Q: The target is a DUF2188 domain-containing protein from Burkholderiales.

Target sequence: MTVRYSFATRRGTFHIIPTRDGRWHAVFNDQSLGSYHTPAQAADDLAMGTTFSPGFDTSVLGISDDIGDWDRHPIAL

Starting minibinder: SDPFIERIIASNRNPDARQFLAGAANELRRLGARGELASARFAVFRRRALKRLGMIAAFYGLSADRLRRDFERMVERVRRLQ

This is the structural model for those sequences.
């Protein structure tokens, strides 16, 4: 069972999605904002504002840097 | 975008280091535009960024001092551009 993560903000929902290469992508509006070894690293960068830019500052949206606070969703293969 | 900062980012061959430095440069520019490069918020950001660069360096066997120096050069450049 594989999972993805989501975090809703006033600007929309961010996702952390696994890829076949064992990496995780921070995603907004179907665009990757960066590639990470772990979902925790993606959450940390979104909270810090150090992803690739979605056109606004993600550090001011209240995104949790703790992956345990994110919503978890099973992915059906 | 600033050519000095772009050269710093491009001089790092490791993709994860380049990704982080590019994102950090964007956040630095935003903090600078808000007049926050001497704020408590900047101090927290700087501490977290330097910690993350140390972790990247350790994971890939890169020079932590080099990555931290590159970050601090970007900080100083953004300050001069204000």
């Amino acid at each position: 069972m594989t999972v993805r993560y989501s975090f809703a903000t006033r600007r929309g929902t961010f996702h952390i999605i696994p890829t076949r290469d064992g990496r995780w992508h921070a995603v907004f509006n179907d665009q990757s904002l960066g590639s990470y070894h772990t979902p925790a690293q993606a959450a940390d960068d979104l909270a810090m504002g150090t992803t690739f830019s979605p056109g606004f500052d993600t550090s001011v949206l209240g995104i949790s840097d703790d992956i345990g606070d994110w919503d978890r969703h099973p992915i059906a293969l | 975008s600033d050519p000095f900062i772009e050269r710093i980012i491009a001089s790092n061959r490791n993709p994860d280091a380049r990704q982080f430095l590019a994102g950090a440069a964007n956040e630095l520019r935003r903090l600078g535009a808000r007049g926050e490069l001497a704020s408590a918020r900047f101090a927290v950001f700087r501490r977290r960024a330097l910690k993350r660069l140390g972790m990247i360096a350790a994971f890939y066997g890169l020079s932590a001092d080099r990555l931290r120096r590159d970050f601090e050069r970007m900080v100083e450049r953004v300050r001069r551009l204000q």

A: Every structure and binding outcome here is a computed prediction, not a laboratory measurement.

Q: Is mutating the binder's glycine 23 to histidine likely to gain or lose affinity?

A: It is likely to lose a great deal. Gly23, on binder helix 2, lightly touches the target's loop at Gly49, Thr50 and Thr51. With histidine, no reliable binding arrangement emerges, which suggests there is too little room for a ring.

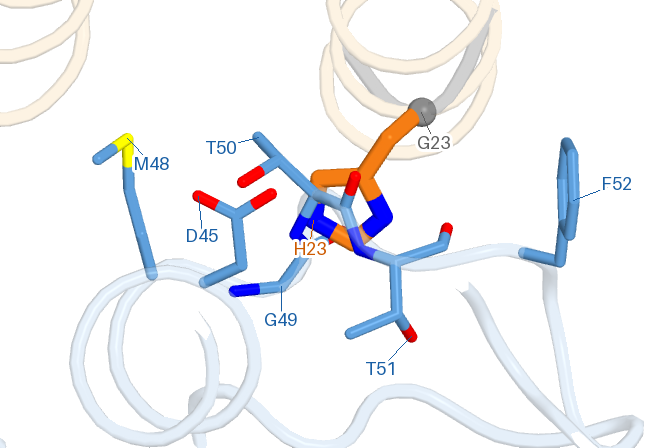
Glycine 23 to histidine, overlaid on the earlier pose, with the old residue gray, the new one orange and target residues, including Gly49, Thr50 and Thr51, blue. These views use one predicted model apiece and draw its polar contacts as dashes; only those that persist from model to model count as bonds in the text.

Q: Is a candidate with alanine 24 to leucine and arginine 48 to tyrosine a stronger or weaker binder than the start?

A: Much weaker, by prediction, and its placement is uncertain. The binder's Ala24 only grazes target Thr50, whereas Arg48, on binder helix 3, forms salt bridges with target Asp44 and Asp65 and rests against Met48. Tyrosine cannot supply that positive charge, a plausible cost, though either mutation could be responsible.

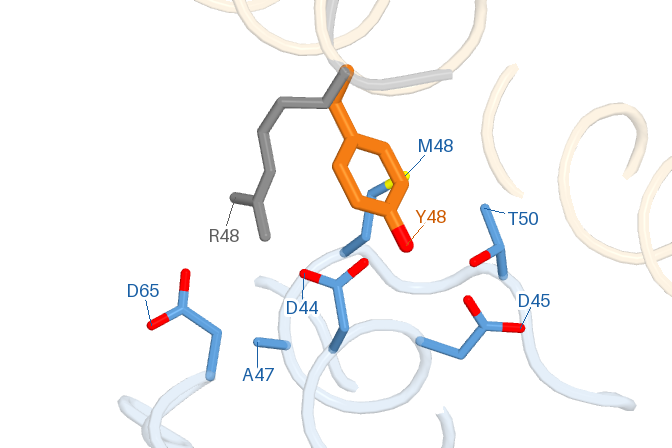
Arginine 48 to tyrosine, overlaid on the earlier pose beside target Asp44, Met48 and Asp65.

Q: Tell me whether phenylalanine 45 to valine with alanine 49 to serine leaves binding better or worse.

A: Far worse in the prediction, with no dependable pose. Binder Phe45 lies against target Met48 and Thr50, and binder Ala49 just reaches that methionine. A smaller side chain and a more polar one probably weaken this hydrophobic patch.

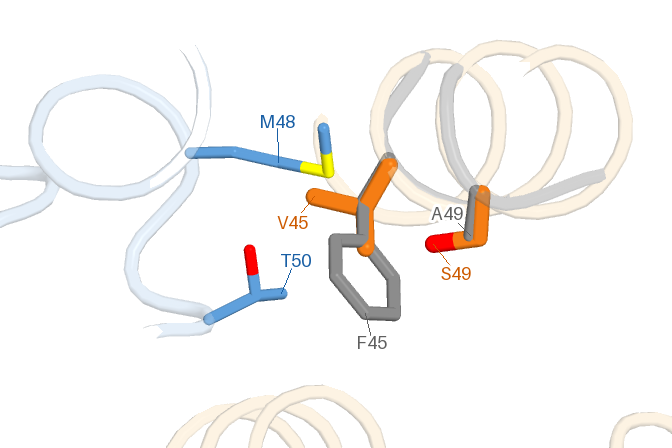
Phenylalanine 45 to valine and alanine 49 to serine, overlaid on the earlier pose by target Met48 and Thr50.

Q: Would you expect glutamate 27 to threonine with phenylalanine 59 to arginine to destabilise the complex?

A: Yes, it is likely to be greatly destabilised. Binder Glu27 hydrogen-bonds to target Ser59 but sits near the like-charged Asp57; threonine bonds to the target's Gly49 backbone instead. Binder Arg59 retains phenylalanine's packing against target His37 and adds a hydrogen bond. These contacts do not readily explain so large a loss.

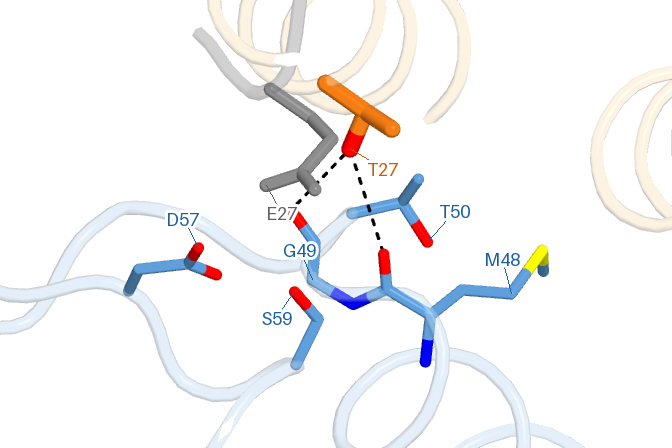
Glutamate 27 to threonine, near target Gly49, Asp57 and Ser59.

Q: Does glutamine 19 to phenylalanine with phenylalanine 59 to isoleucine sacrifice binding strength?

A: Yes, predicted strength falls sharply, and no clear pose remains. Gln19, on binder helix 2, fits against target Gly34 and Phe52 and hydrogen-bonds to Tyr36 and the Ser35 backbone. A phenylalanine side chain cannot make those bonds, though losing the binder's ring beside target His37 may also matter.

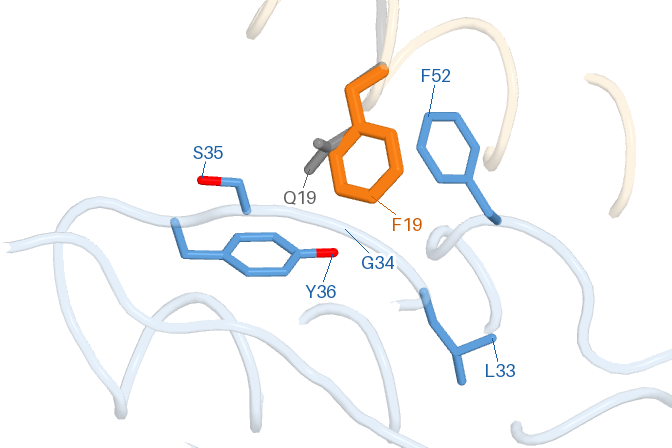
Glutamine 19 to phenylalanine, overlaid on the earlier pose near target Ser35, Tyr36 and Phe52.

Q: Give me a call on arginine 34 to tyrosine with methionine 55 to arginine: keep, cut or indifferent?

A: Keep; predicted binding improves, making this the best design so far. Binder position 34 trades a salt bridge with target Asp57 for a hydrogen bond. Position 55 has no lasting target contact before or after, and binder Gln19 loses its bond to target Tyr36. The contacts leave the gain unexplained, and neither mutation can be credited alone.

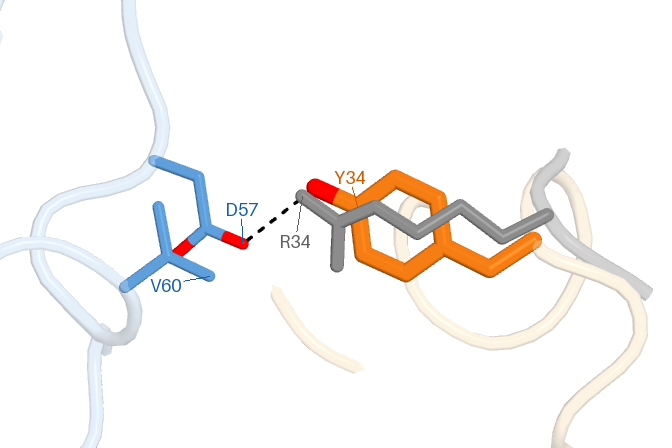
Arginine 34 to tyrosine, beside target Asp57 and Val60.

Q: With that pair carried forward, is phenylalanine 59 to aspartate likely to gain or lose affinity?

A: Likely to lose it heavily. The ring rests on target His37, while aspartate only skims His37 and Gln41. Binder Arg52 gains a hydrogen bond to the target's Gln41 backbone, but in this setting that apparently does not offset the lost packing.

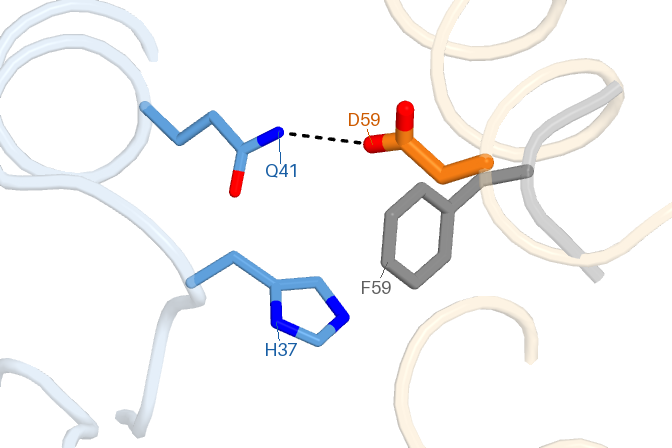
Phenylalanine 59 to aspartate, beside target His37 and Gln41.

Q: Does phenylalanine 20 to leucine make a stronger or weaker binder than the best design so far?

A: A far weaker one is predicted, without a settled pose. Phe20, on binder helix 2, presses against target Asp45, Met48 and Thr50. Leucine is hydrophobic too, so the ring's size and flat shape seem to matter.

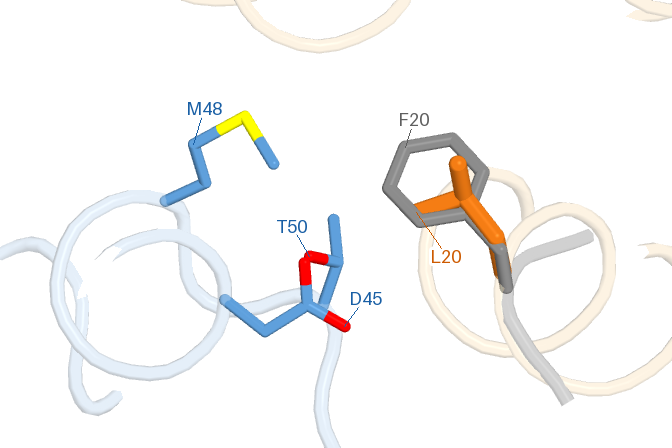
Phenylalanine 20 to leucine, with target Asp45, Met48 and Thr50.

Q: Does phenylalanine 45 to valine alone leave binding better or worse?

A: Much worse, as computed, and the binder cannot be placed reliably. Valine is probably too short to cover target Met48 and Thr50 as the ring does. The mutation is damaging even without the serine that accompanies it earlier.

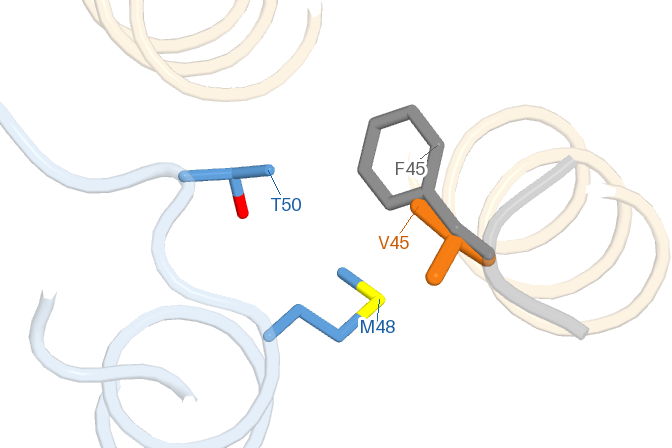
Phenylalanine 45 to valine, with target Met48 and Thr50.

Q: Would you expect glycine 23 to alanine with glutamate 27 to lysine to destabilise the complex?

A: Yes, severe destabilisation is expected, with no convincing pose. Binder Glu27 here touches target Gly49 and bonds to Ser59. Lysine might seem suited to the target's nearby Asp57, but it could disrupt those contacts, or even a methyl group at binder position 23 could crowd the target loop.

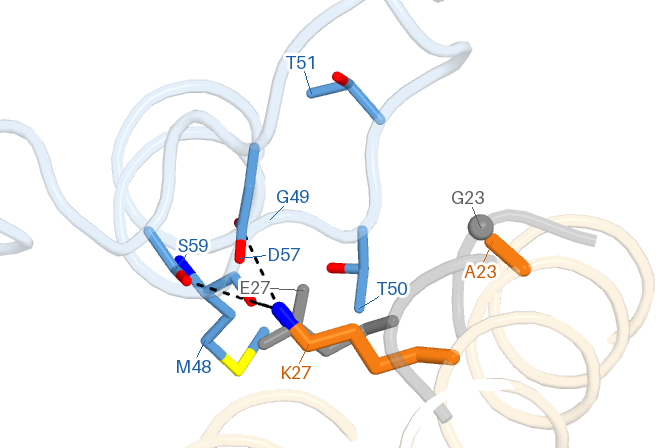
Glutamate 27 to lysine and glycine 23 to alanine, near target Gly49, Thr50, Asp57 and Ser59.

Q: Does glutamate 27 to glutamine with tyrosine 60 to aspartate sacrifice binding strength?

A: No, predicted strength improves, and both mutations join the best design so far. Binder Gln27 keeps the contacts with target Gly49 and Ser59 while shedding the negative charge near Asp57. Binder Asp60 only brushes target His37, to which tyrosine hydrogen-bonds. Elsewhere, binder Arg30 gains a hydrogen bond to target Ser53, and binder Arg52 loses its salt bridge with target Asp44. Reduced repulsion is a plausible reason for the gain, though neither mutation is tested alone.

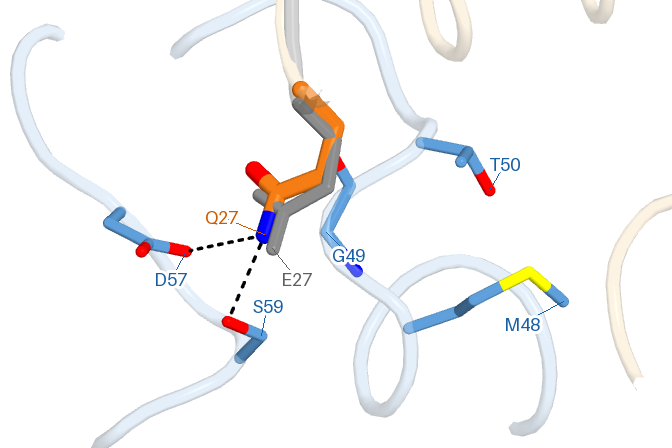
Glutamate 27 to glutamine, near target Gly49, Asp57 and Ser59.

Q: What is your call on alanine 24 to leucine with phenylalanine 45 to leucine: keep, cut or indifferent?

A: Cut; modelled binding worsens. Binder Leu24 makes fuller contact with target Thr50 than alanine does, while binder Leu45 holds target Met48 but loses Thr50. Binder Gln27 gains a bond to the target's Met48 backbone, but the binder's Arg30 and Tyr34 lose their hydrogen bonds to the target loop. The repacking may shift helix 2.

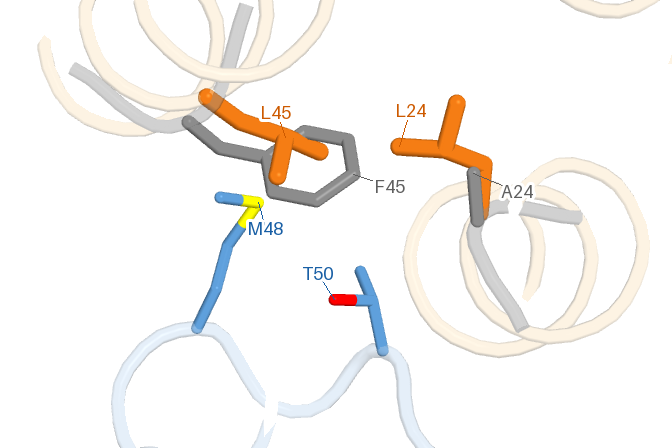
Phenylalanine 45 to leucine and alanine 24 to leucine, with target Met48 and Thr50.

Q: Is glycine 23 to tyrosine with tyrosine 34 to histidine likely to gain or lose affinity?

A: A large loss is likely, and the pose becomes uncertain. Tyrosine probably cannot fit where binder Gly23 meets target Gly49 through Thr51. Replacing binder Tyr34 also puts its hydrogen bond to target Asp57 at risk.

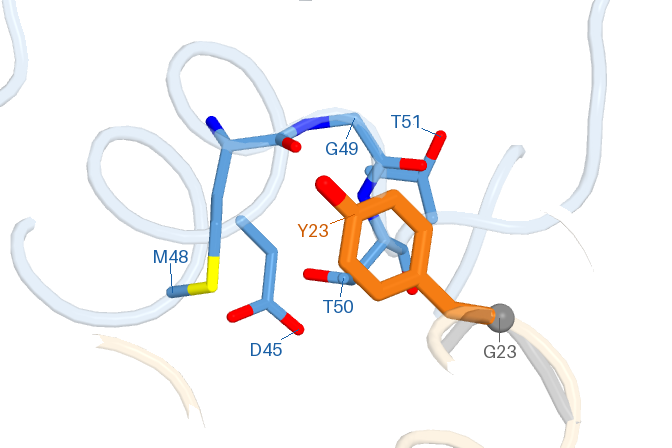
Glycine 23 to tyrosine, overlaid on the earlier pose by target Gly49, Thr50 and Thr51.

Q: On the best design so far, does phenylalanine 59 to aspartate give a stronger or weaker binder?

A: Stronger, by prediction, so it is carried forward. Binder Asp59 now preserves the packing against target His37 and hydrogen-bonds to Gln41. Binder Arg52 gains contact with target Tyr36, while binder Gln27 loses its packing against target Gly49. The same mutation fares badly before Gln27 and Asp60 are in the binder, so context matters. Perhaps replacing the bulky neighbouring Tyr60 lets aspartate settle closer.

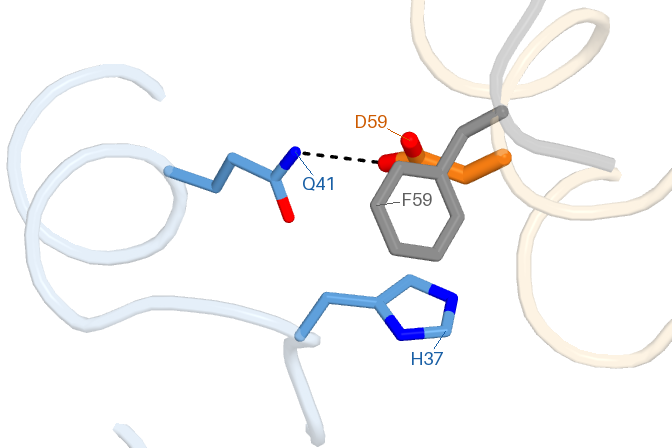
Phenylalanine 59 to aspartate, with target His37 and Gln41.

Q: Tell me whether glutamine 19 to valine with phenylalanine 20 to proline leaves binding better or worse.

A: Predicted binding is far worse, with no trustworthy pose. Valine cannot reproduce glutamine's hydrogen bonds to target Ser35 and Tyr36, both present in the best design so far. Proline removes the aromatic ring lying against target Met48 and may also distort binder helix 2.

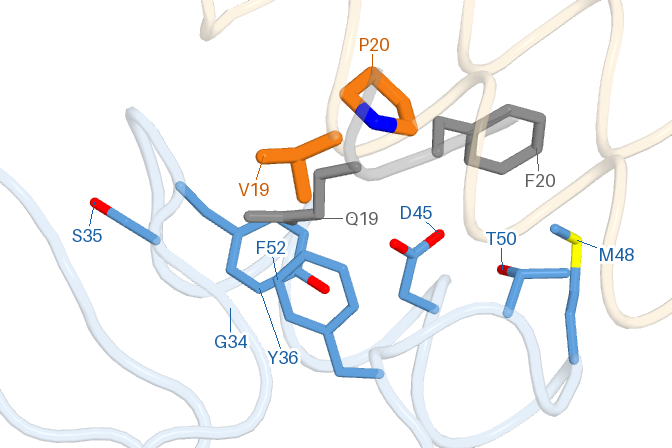
Glutamine 19 to valine and phenylalanine 20 to proline, near target Ser35, Tyr36, Met48 and Thr50.

Q: Would glutamine 19 to serine with phenylalanine 45 to tyrosine destabilise the complex?

A: Yes, the prediction is a much less stable complex of unclear geometry. Serine is polar but probably too short to span target Ser35, Tyr36 and Phe52. Tyrosine keeps the ring but adds a hydroxyl that may fit poorly by target Met48 and Thr50. Their effects cannot be separated.

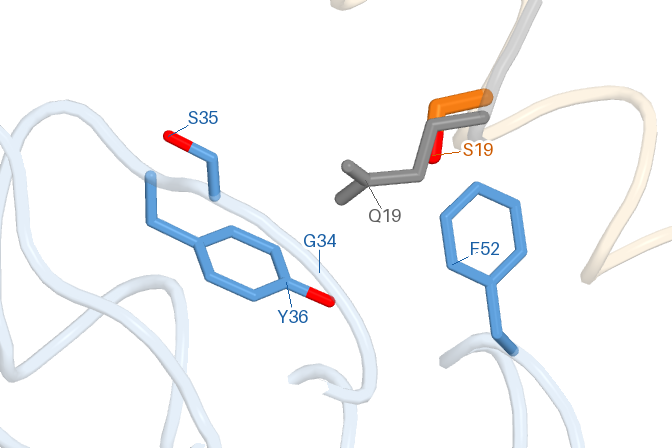
Glutamine 19 to serine, with target Gly34, Ser35, Tyr36 and Phe52.

Q: Does glycine 23 to histidine with aspartate 60 to leucine sacrifice binding strength?

A: Yes, computed strength drops steeply, and no firm placement emerges. Leucine cannot make the hydrogen bond that binder Asp60 now forms with target His37. Histidine alone is already harmful in the starting design, so crowding near target Thr50 may be enough.

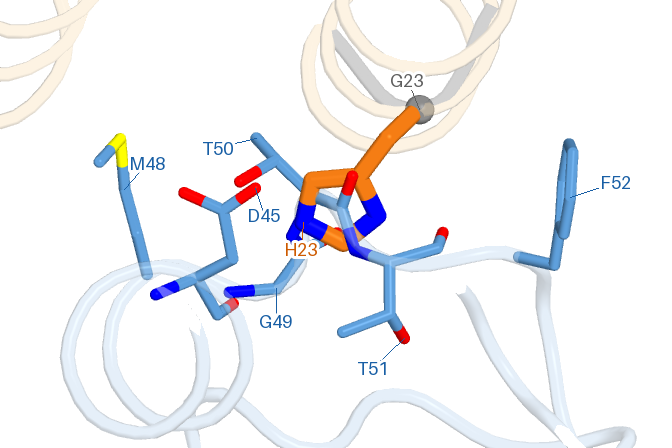
Glycine 23 to histidine, overlaid on the earlier pose near target Gly49, Thr50 and Thr51.

Q: Keep, cut or indifferent for glycine 23 to glutamine with arginine 55 to asparagine?

A: Cut; predicted binding worsens greatly. Binder Gln23 lies against target Thr50, Thr51 and Phe52, and binder Gln27 gains a bond to the target's Met48 backbone. However, binder Gln19 loses its hold on target Gly34, Ser35 and Tyr36. Binder position 55 only grazes target Gln41 either way. The added bulk seems to make new contacts at the expense of more valuable ones.

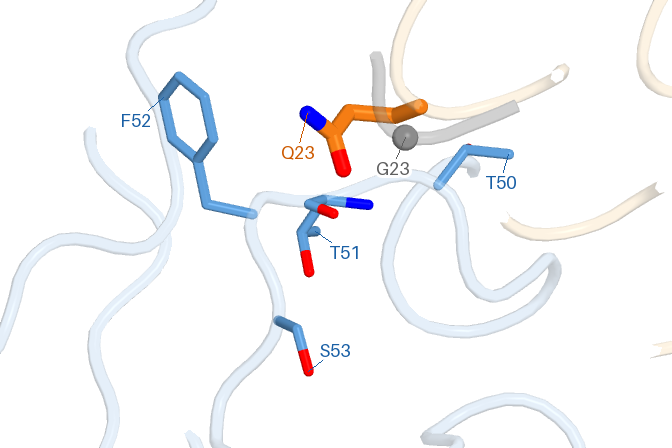
Glycine 23 to glutamine, beside target Thr50, Thr51 and Phe52.

Q: Is a candidate with glutamine 19 to glutamate and alanine 49 to aspartate likely to gain or lose affinity?

A: It is likely to lose a lot, and it has no well-defined pose. Glutamate has glutamine's shape but lacks its hydrogen-bond donor, which may matter at target Ser35 and Tyr36. Aspartate puts a charge beside the target's hydrophobic Met48, and both mutations add negative charge facing an already acidic surface.

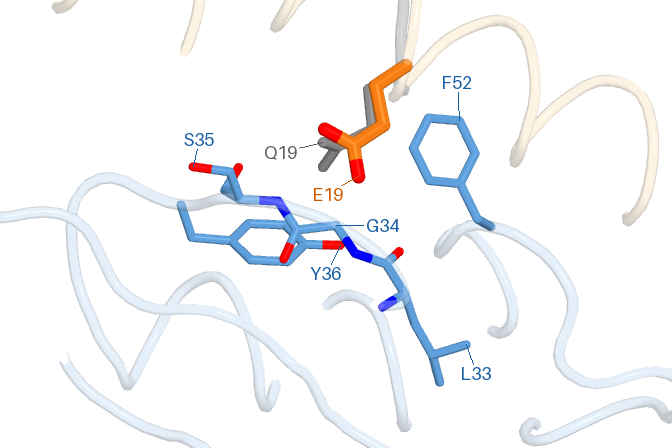
Glutamine 19 to glutamate, overlaid on the earlier pose by target Ser35, Tyr36 and Phe52.

Q: Which design is best overall?

A: The one combining arginine 34 to tyrosine, methionine 55 to arginine, glutamate 27 to glutamine, tyrosine 60 to aspartate and phenylalanine 59 to aspartate. It is predicted to bind far better than the start, with a confidently modelled interface.

Its sequence: SDPFIERIIASNRNPDARQFLAGAANQLRRLGAYGELASARFAVFRRRALKRLGRIAADDGLSADRLRRDFERMVERVRRLQ

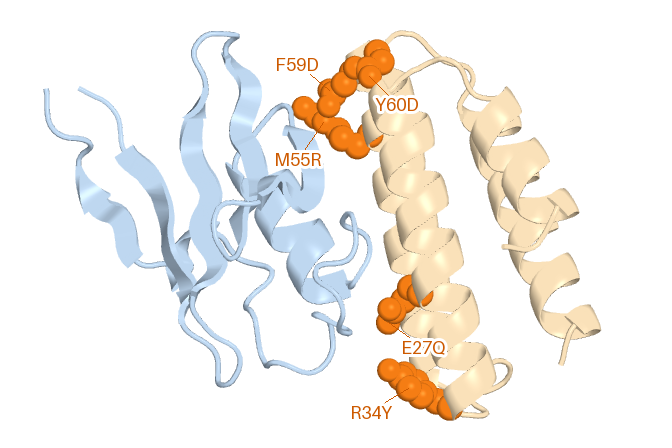
The whole final complex, with the target pale blue, the binder pale orange and side chains that differ from the start as orange spheres.

Q: What does this target want from a binder?

A: The predictions favor a core of two binder rings, Phe20 and Phe45, against target Met48 and Thr50. Beside them, they favor glycine at binder position 23, where the target loop passes close, and glutamine at 19 to bond with target Ser35 and Tyr36.

Around that core, they favor complementary charges: binder Arg41 with target Asp57, binder Arg48 with target Asp44 and Asp65, binder Arg52 with target Asp45, and binder Asp16 with target Arg23. The binder's neutral Gln27, its Arg30 and its Tyr34 supply hydrogen bonds to target Ser59, Gly49 and Asp57, respectively. Near target His37 and Gln41, aspartate suits binder position 59, but only in the candidate that already has Gln27 and Asp60.

The predictions argue against shrinking the core rings, adding a side chain at binder position 23, or replacing the binder's Gln19 or Arg48, although the evidence for those last two comes only from paired mutations.